Side-chain substitutions in an antibody Fv against a bacterial metal-binding protein

The target was a bacterial metal-binding protein, or possibly one domain of it: MTSIHGHEVLTMMLSNGQSWTIDRLVAAIDEKFGREARFHTCSQEGMTARELVDFLAARGKFIPVEEGFVTHKSKICNH

The starting Fv, numbered sequentially along each chain, was: VH: QVQLKESGPGLVAPSQSLSITCTVSGFSLTDRAVHWVRQPPGKGLEWLGIIFPLGLKFYDSALMSRLSISKDNSKSQVFLKMNSLQSTDTAMYYCASPPGFGSTNLPYWGQGTLVTVSA VL: DVLMTQTPLSLPVSLGDQASISCRSSQILEDSSGYTFFEWYLQKPGQSPKLLIYKASNRASGVPDRFSGSGSGTDFTLKISGVEAEDLGVYYCFQTLDDSPTFGGGTQLEIK

This is the structural model for those sequences.
Amino acid sequence: MTSIHGHEVLTMMLSNGQSWTIDRLVAAIDEKFGREARFHTCSQEGMTARELVDFLAARGKFIPVEEGFVTHKSKICNH
Amino acid sequence: QVQLKESGPGLVAPSQSLSITCTVSGFSLTDRAVHWVRQPPGKGLEWLGIIFPLGLKFYDSALMSRLSISKDNSKSQVFLKMNSLQSTDTAMYYCASPPGFGSTNLPYWGQGTLVTVSA
Amino acid sequence: DVLMTQTPLSLPVSLGDQASISCRSSQILEDSSGYTFFEWYLQKPGQSPKLLIYKASNRASGVPDRFSGSGSGTDFTLKISGVEAEDLGVYYCFQTLDDSPTFGGGTQLEIK
């Protein structure tokens, strides 16, 4: 089972320029990567899609907008 | 409007377990994280752990073998459990919450509940 | 774990003075996106902690302009211009980097 880096989710969020809600984001992650996927970042491993969304939000990766949130390319770390 | 309130046992014997409930209102636990913080009498603040809206949890590394945080979103309750209590676990226990999803700062705190661990 | 060291431990002042409180972290508290995981809290006697400053320099809602936060990296400062009696209490710095947030040891602001 391949672990997916959280920056791939941020990249997915940018692809259409759309805003996101929590439910739509989790659903999109499940569709793109599979419901059984696990995610990692530089500091965390073994996260579910829902846990990754919690983590990314807590790291300031989401920017609030009127009907949800977006991200920006500057939020994607170089490591 | 936002309120958090801790409810705990007061006095507990050593080696027993602590259970504290944080009841929140004015927001949904599906939207905001809840932190647990304690303060021994006359001492500083000690962060204990967090539960996030979607279920991610972190614990203080020194205490994580004895701590468990859970919640019931439908009841607006967050639970702290600590096993193997010692006299050094005597403290005021607080729950606190950020202003929204993804925020890490803590503008909202409960009033705290004192737990005394006494032989 | 990130160690947070506050100085001084006790800061006696006269009302109207400027006060300055320092906090040093054992690790850099910014991530690559420029987000600073650093906050200041005040705990008045008999009360719960109150958020003063988040992201090192942003005042929380309702916090007077006399409070200002500054600093970056590992060194952070809270300044209070024109100390008032309601400002007395213990000030704590707090870092939220990664999965193990920690408080500083506290600085007691008191009238001399």

All structures and effects on binding described here were computed, and none has been tested by experiment.

The first design made the substitution Gly102Arg in VH CDR-H3, where the glycine only grazed target Ala57 and Ala58. Predicted affinity fell sharply. No reliable complex emerged, perhaps because a long, charged side chain could not fit so close to the target helix.

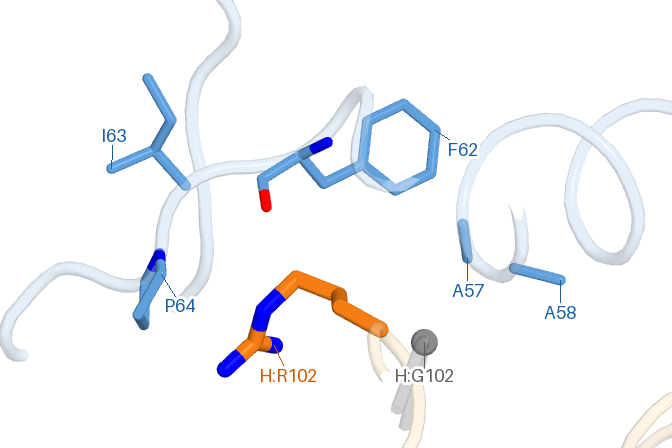
VH Gly102Arg near target Ala57 and Ala58, with the old residue in gray, the new in orange and the target in blue. The close-ups each come from a single predicted structure, whose polar contacts are dashed; the discussion ignores those that don't recur across predictions.

VL Phe37Tyr changed a CDR-L1 ring that lay against target Arg59. The result was a large fall in predicted affinity. Tyrosine packed on Gly60 instead, and VH contacts shifted, forming with target Ile22, Ala58 and Phe69 in some places and breaking with Glu51, Gln44 and Ala58 in others. Accommodating the hydroxyl may have displaced the whole Fv.

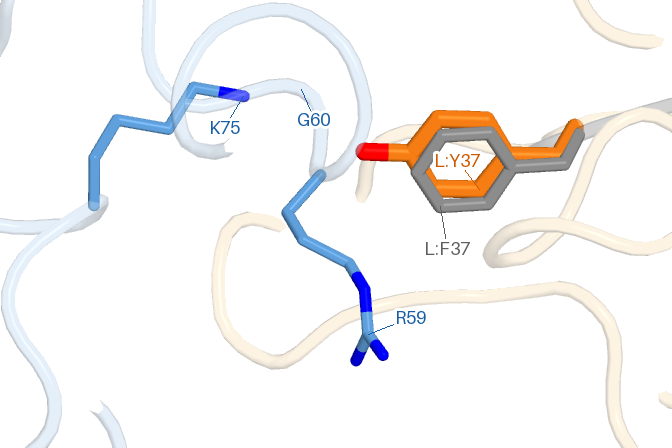
VL Phe37Tyr near target Arg59, Gly60 and Lys75, with the old binder laid onto the new pose.

VH Phe101, in CDR-H3, rested on target Ile22, Val53, Ala57 and Phe62. With Phe101Gln, predicted affinity dropped steeply, and the binding mode was uncertain. A polar amide was probably a poor cover for this hydrophobic patch.

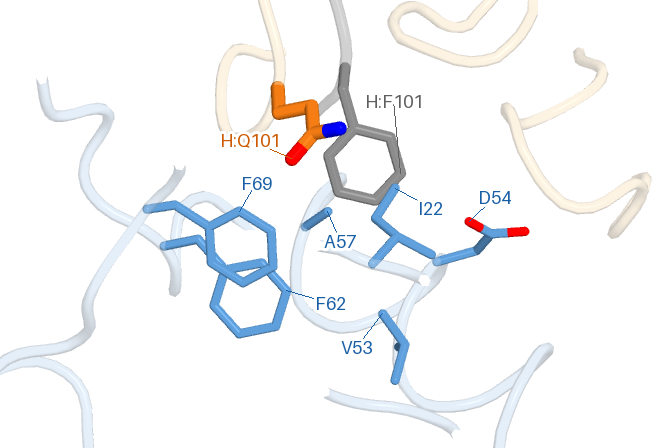
VH Phe101Gln with target Ile22, Val53, Ala57 and Phe62.

VH Leu56Ile altered a CDR-H2 residue that packed against target Glu51, Asp54 and Phe55 and made a backbone hydrogen bond to Asp54. Predicted affinity fell far below the parent's, with no dependable pose. Isoleucine branches closer to the backbone than leucine, which may have crowded the loop.

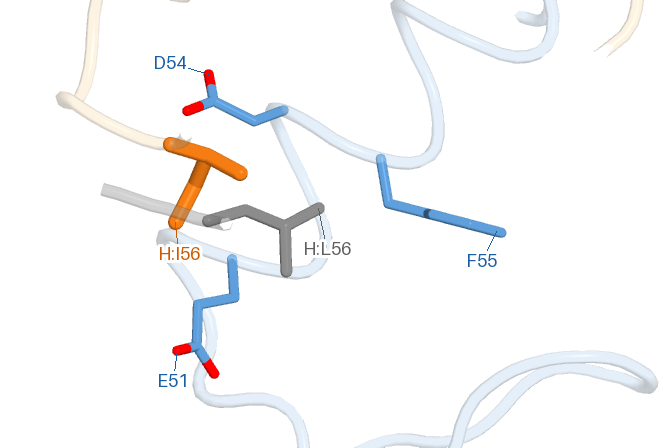
VH Leu56Ile beside target Glu51, Asp54 and Phe55.

In the same loop, VH Leu54Gly removed a side chain lying against target Ile22, Arg50, Val53 and Asp54, at a position that also made a backbone hydrogen bond to Asp54. The predicted loss of affinity was large, and the Fv could not be placed with confidence. Glycine presumably left that surface uncovered and loosened the loop.

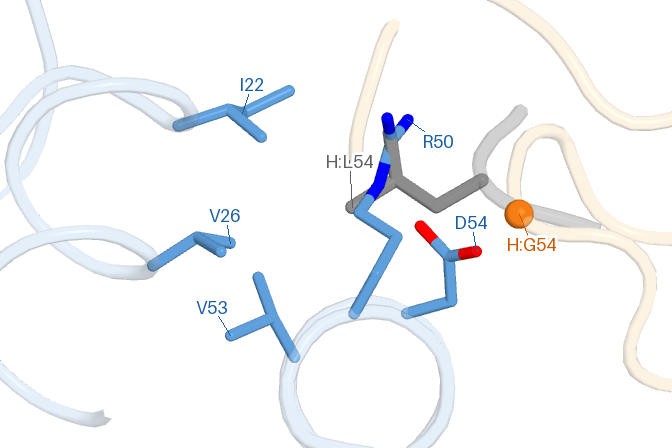
VH Leu54Gly with target Ile22, Arg50, Val53 and Asp54.

VH Pro53His replaced a proline that hardly reached target Asp54. Predicted affinity fell heavily, and no convincing complex formed. So faint a contact does not explain this, but proline restricts the backbone and may have held its CDR-H2 neighbors in position.

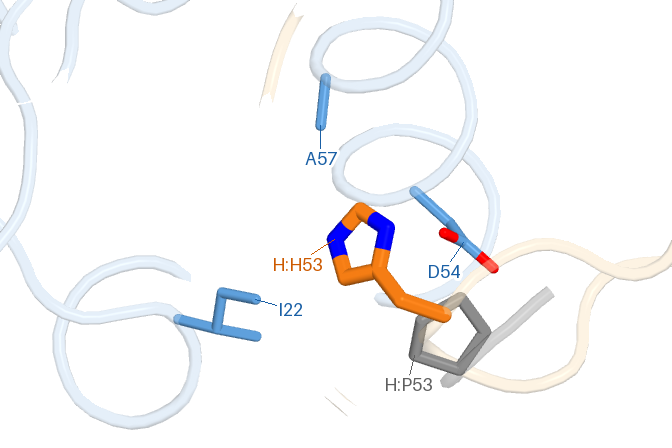
VH Pro53His near target Ile22, Asp54 and Ala57.

Next came VH Phe52Arg, where the ring packed on target Asp54 and Ala58. This design showed much lower predicted affinity and no trustworthy pose. Although arginine can pair with aspartate, the flat, nonpolar ring was probably more useful here than a charge.

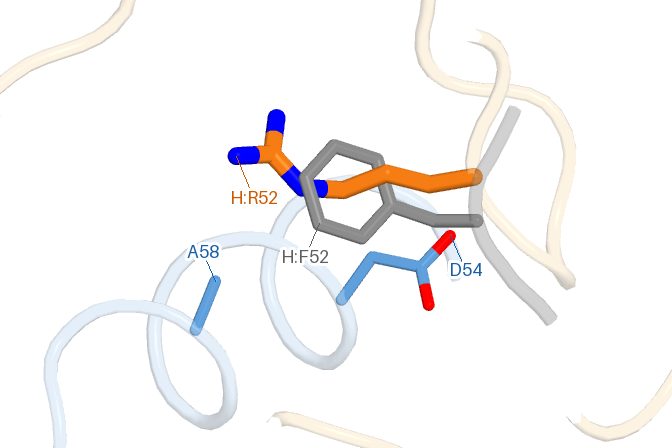
VH Phe52Arg beside target Asp54 and Ala58.

VH Phe101Val returned to the ring covering target Ile22, Val53, Ala57 and Phe62. Predicted affinity fell a long way, leaving the pose unresolved. Valine is nonpolar but short, so this result and the glutamine one together suggested a need for both reach and hydrophobicity.

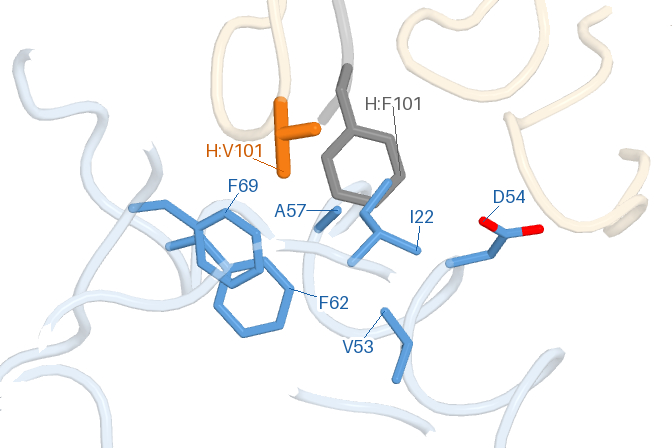
VH Phe101Val with target Ile22, Val53, Ala57 and Phe62.

VL Phe37Trp again changed the ring against target Arg59. Predicted affinity rose, and this design became the parent. Tryptophan kept the Arg59 contact, while VL Asp99 gained a hydrogen bond to target Ser43 and packing on Gln44. Three CDR-L1 contacts were lost: the salt bridge from VL Asp31 to target Lys61, and the packing of VL Ser33 on Lys75 and VL Tyr35 on Gly60. The broader indole may have suited arginine well enough to outweigh these losses, which would point to tyrosine's hydroxyl, more than its size, as the earlier problem.

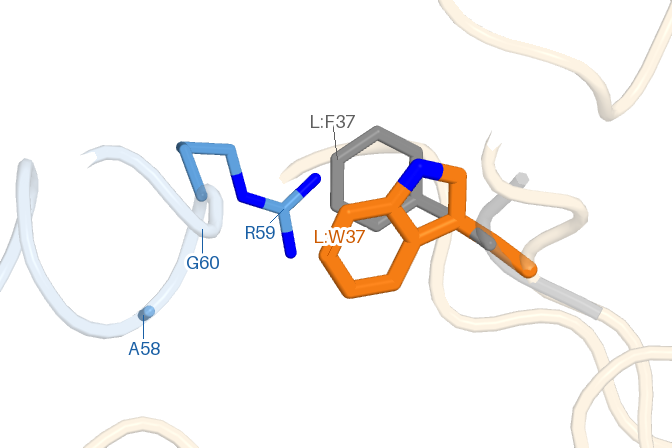
VL Phe37Trp with target Ala58, Arg59 and Gly60.

VH Phe58Ile changed a CDR-H2 residue touching target Gln44 and Phe55. Predicted affinity rose again, and the substitution was carried forward. Isoleucine retained only the Gln44 contact, so the contacts alone do not account for the gain. A more compact side chain may have sat more comfortably against this target loop.

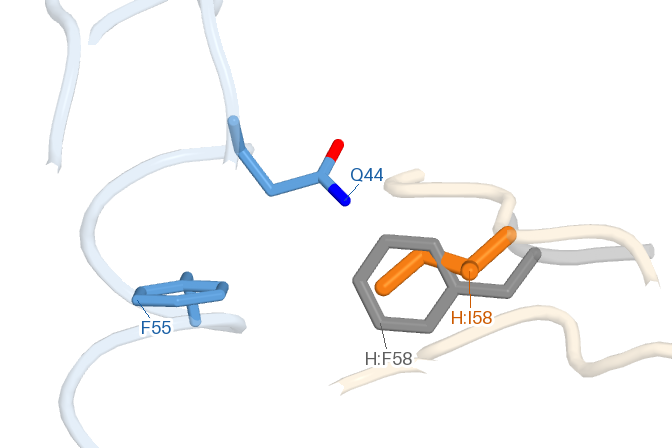
VH Phe58Ile near target Gln44 and Phe55.

VH Leu54Glu put an acid in place of the leucine on target Ile22, Arg50, Val53 and Asp54. A steep fall in predicted affinity followed, without a credible pose. Any attraction to Arg50 was probably outweighed by burying a charge beside two hydrophobic residues and the like-charged Asp54.

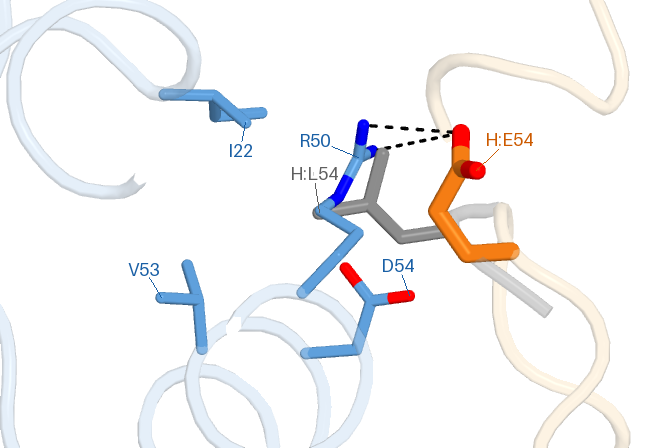
VH Leu54Glu with target Ile22, Arg50, Val53 and Asp54.

VL Trp37Phe restored the original residue where tryptophan packed on target Arg59. Predicted affinity fell, so tryptophan stayed. The smaller ring only brushed Ala58 and Arg59, supporting the idea that the indole's breadth mattered.

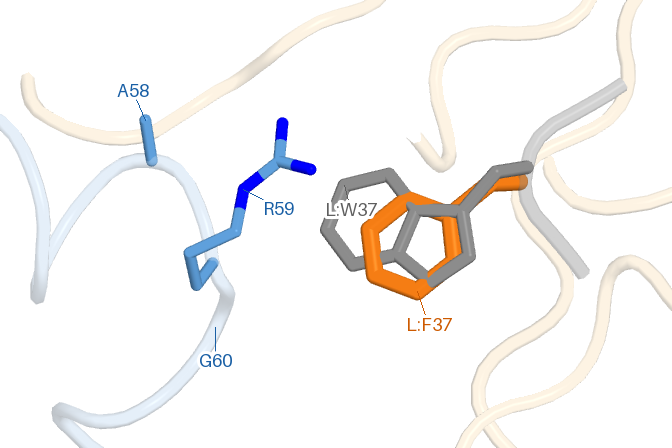
VL Trp37Phe with target Ala58, Arg59 and Gly60.

VL Ser33Asp changed a CDR-L1 serine that by now scarcely met target Lys75. Predicted affinity rose, making this the new parent. Aspartate packed against Lys75 and formed a salt bridge with it. The likely benefit was a complementary charge at a previously weak contact.

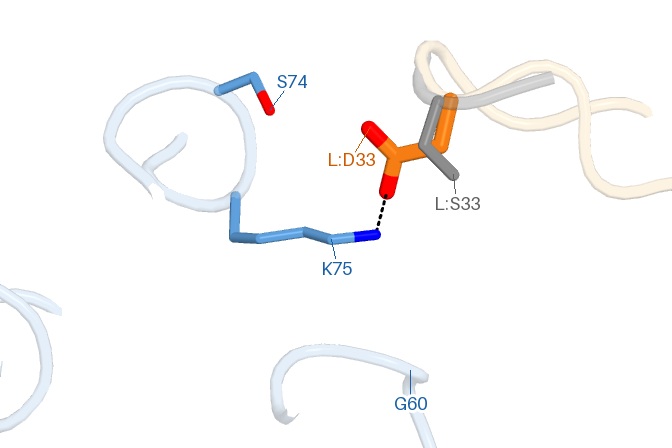
VL Ser33Asp near target Ser74 and Lys75.

VH Leu56Ile was tried on this parent, in which the leucine reached target Met47 as well as Glu51, Asp54 and Phe55 and kept its backbone hydrogen bond. Predicted affinity again fell sharply, with no reliable pose. The same result in two backgrounds suggested a local requirement for leucine's shape.

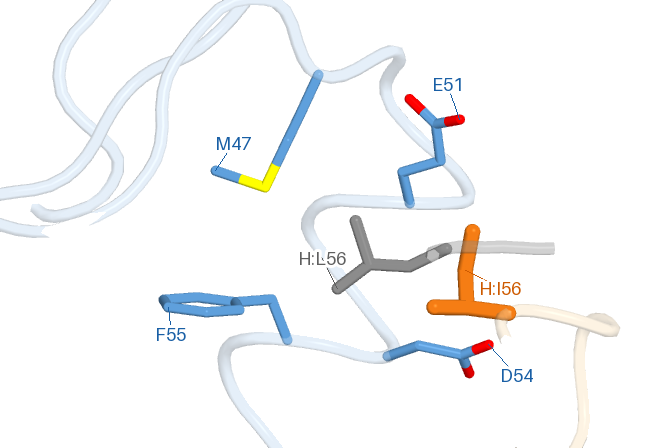
VH Leu56Ile with target Met47, Glu51, Asp54 and Phe55.

VH Leu54Ile made the same exchange at the leucine contacting target Ile22, Arg50, Val53 and Asp54. Predicted affinity was far lower, and the complex could not be modeled confidently. Alongside glycine and glutamate, this implied that the site needed a particular shape as well as nonpolar bulk.

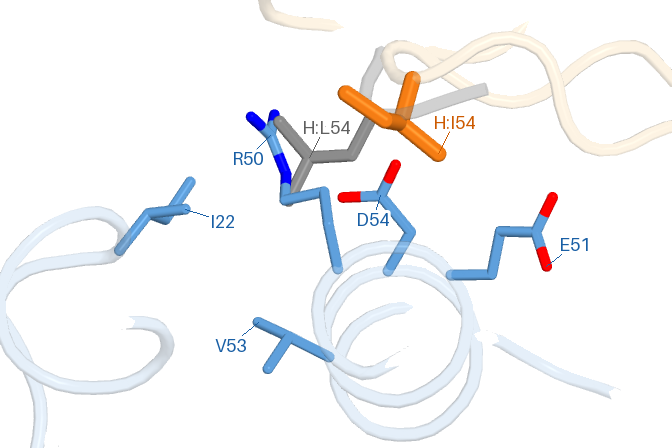
VH Leu54Ile with target Ile22, Arg50, Val53 and Asp54.

VH Phe101Asp replaced the ring that, in this parent, packed on target Ile22 and Ala57. There was a large drop in predicted affinity and no well-defined binding mode. Like glutamine and valine, aspartate lacked a broad nonpolar face, and its charge may also have been repelled by target Asp54.

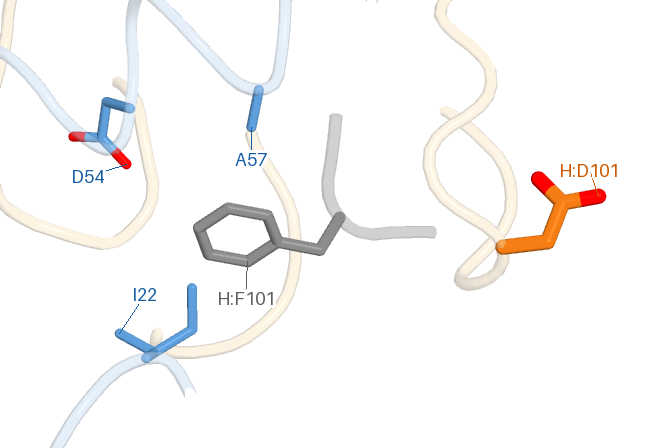
VH Phe101Asp near target Ile22, Asp54 and Ala57, with the variant laid onto the earlier design's pose.

VH Ile58Val trimmed one carbon from the side chain packed on target Gln44. Predicted affinity fell, and isoleucine was kept. Valine made only marginal contact with Gln44, suggesting that this position favored a side chain smaller than phenylalanine but still long enough to reach.

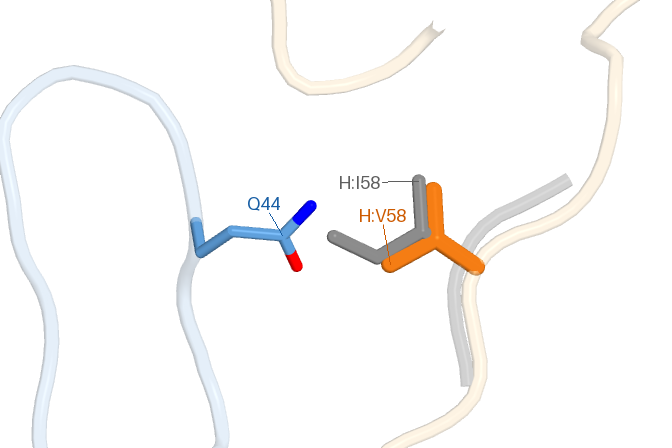
VH Ile58Val beside target Gln44.

The best design overall combined VH Phe58Ile, VL Phe37Trp and VL Ser33Asp. Its predicted affinity was far above that of the starting Fv, and its interface was modeled with confidence. Its sequence was: VH: QVQLKESGPGLVAPSQSLSITCTVSGFSLTDRAVHWVRQPPGKGLEWLGIIFPLGLKIYDSALMSRLSISKDNSKSQVFLKMNSLQSTDTAMYYCASPPGFGSTNLPYWGQGTLVTVSA VL: DVLMTQTPLSLPVSLGDQASISCRSSQILEDSDGYTWFEWYLQKPGQSPKLLIYKASNRASGVPDRFSGSGSGTDFTLKISGVEAEDLGVYYCFQTLDDSPTFGGGTQLEIK

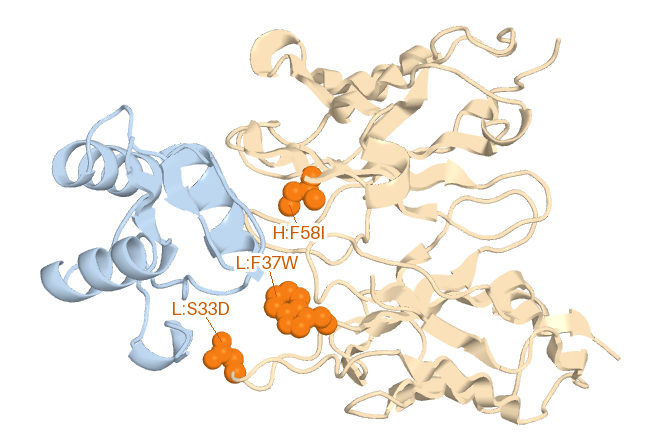
The final complex, with the target in pale blue, the binder in pale orange and the side chains that differ from the start as orange spheres.

The predictions favored a closely fitted, largely nonpolar core on the target helix around Asp54. VH Phe52 covered Asp54 and Ala58, VH Leu54 lay on Ile22, Arg50 and Val53, VH Leu56 on Met47, Glu51 and Phe55, and VH Phe101 on Ile22 and Ala57. VH Leu54, Gly55 and Leu56 also made backbone hydrogen bonds to Asp54. Around this core, the models preferred a medium-sized aliphatic residue at VH 58 against Gln44, tryptophan at VL 37 against Arg59, and an acid at VL 33 facing Lys75. Further hydrogen bonds ran from VL Thr96 and Leu97 to Arg59, and from VL Asp99 to Ser43 and Gln44, though these residues were never varied.

The predictions argued against charged, polar or undersized replacements in the core, and against isoleucine in place of either VH leucine there. They also disfavored tyrosine at VL 37, valine at VH 58, and bulky replacements for VH Pro53 and Gly102, even though those two residues made little contact with the target.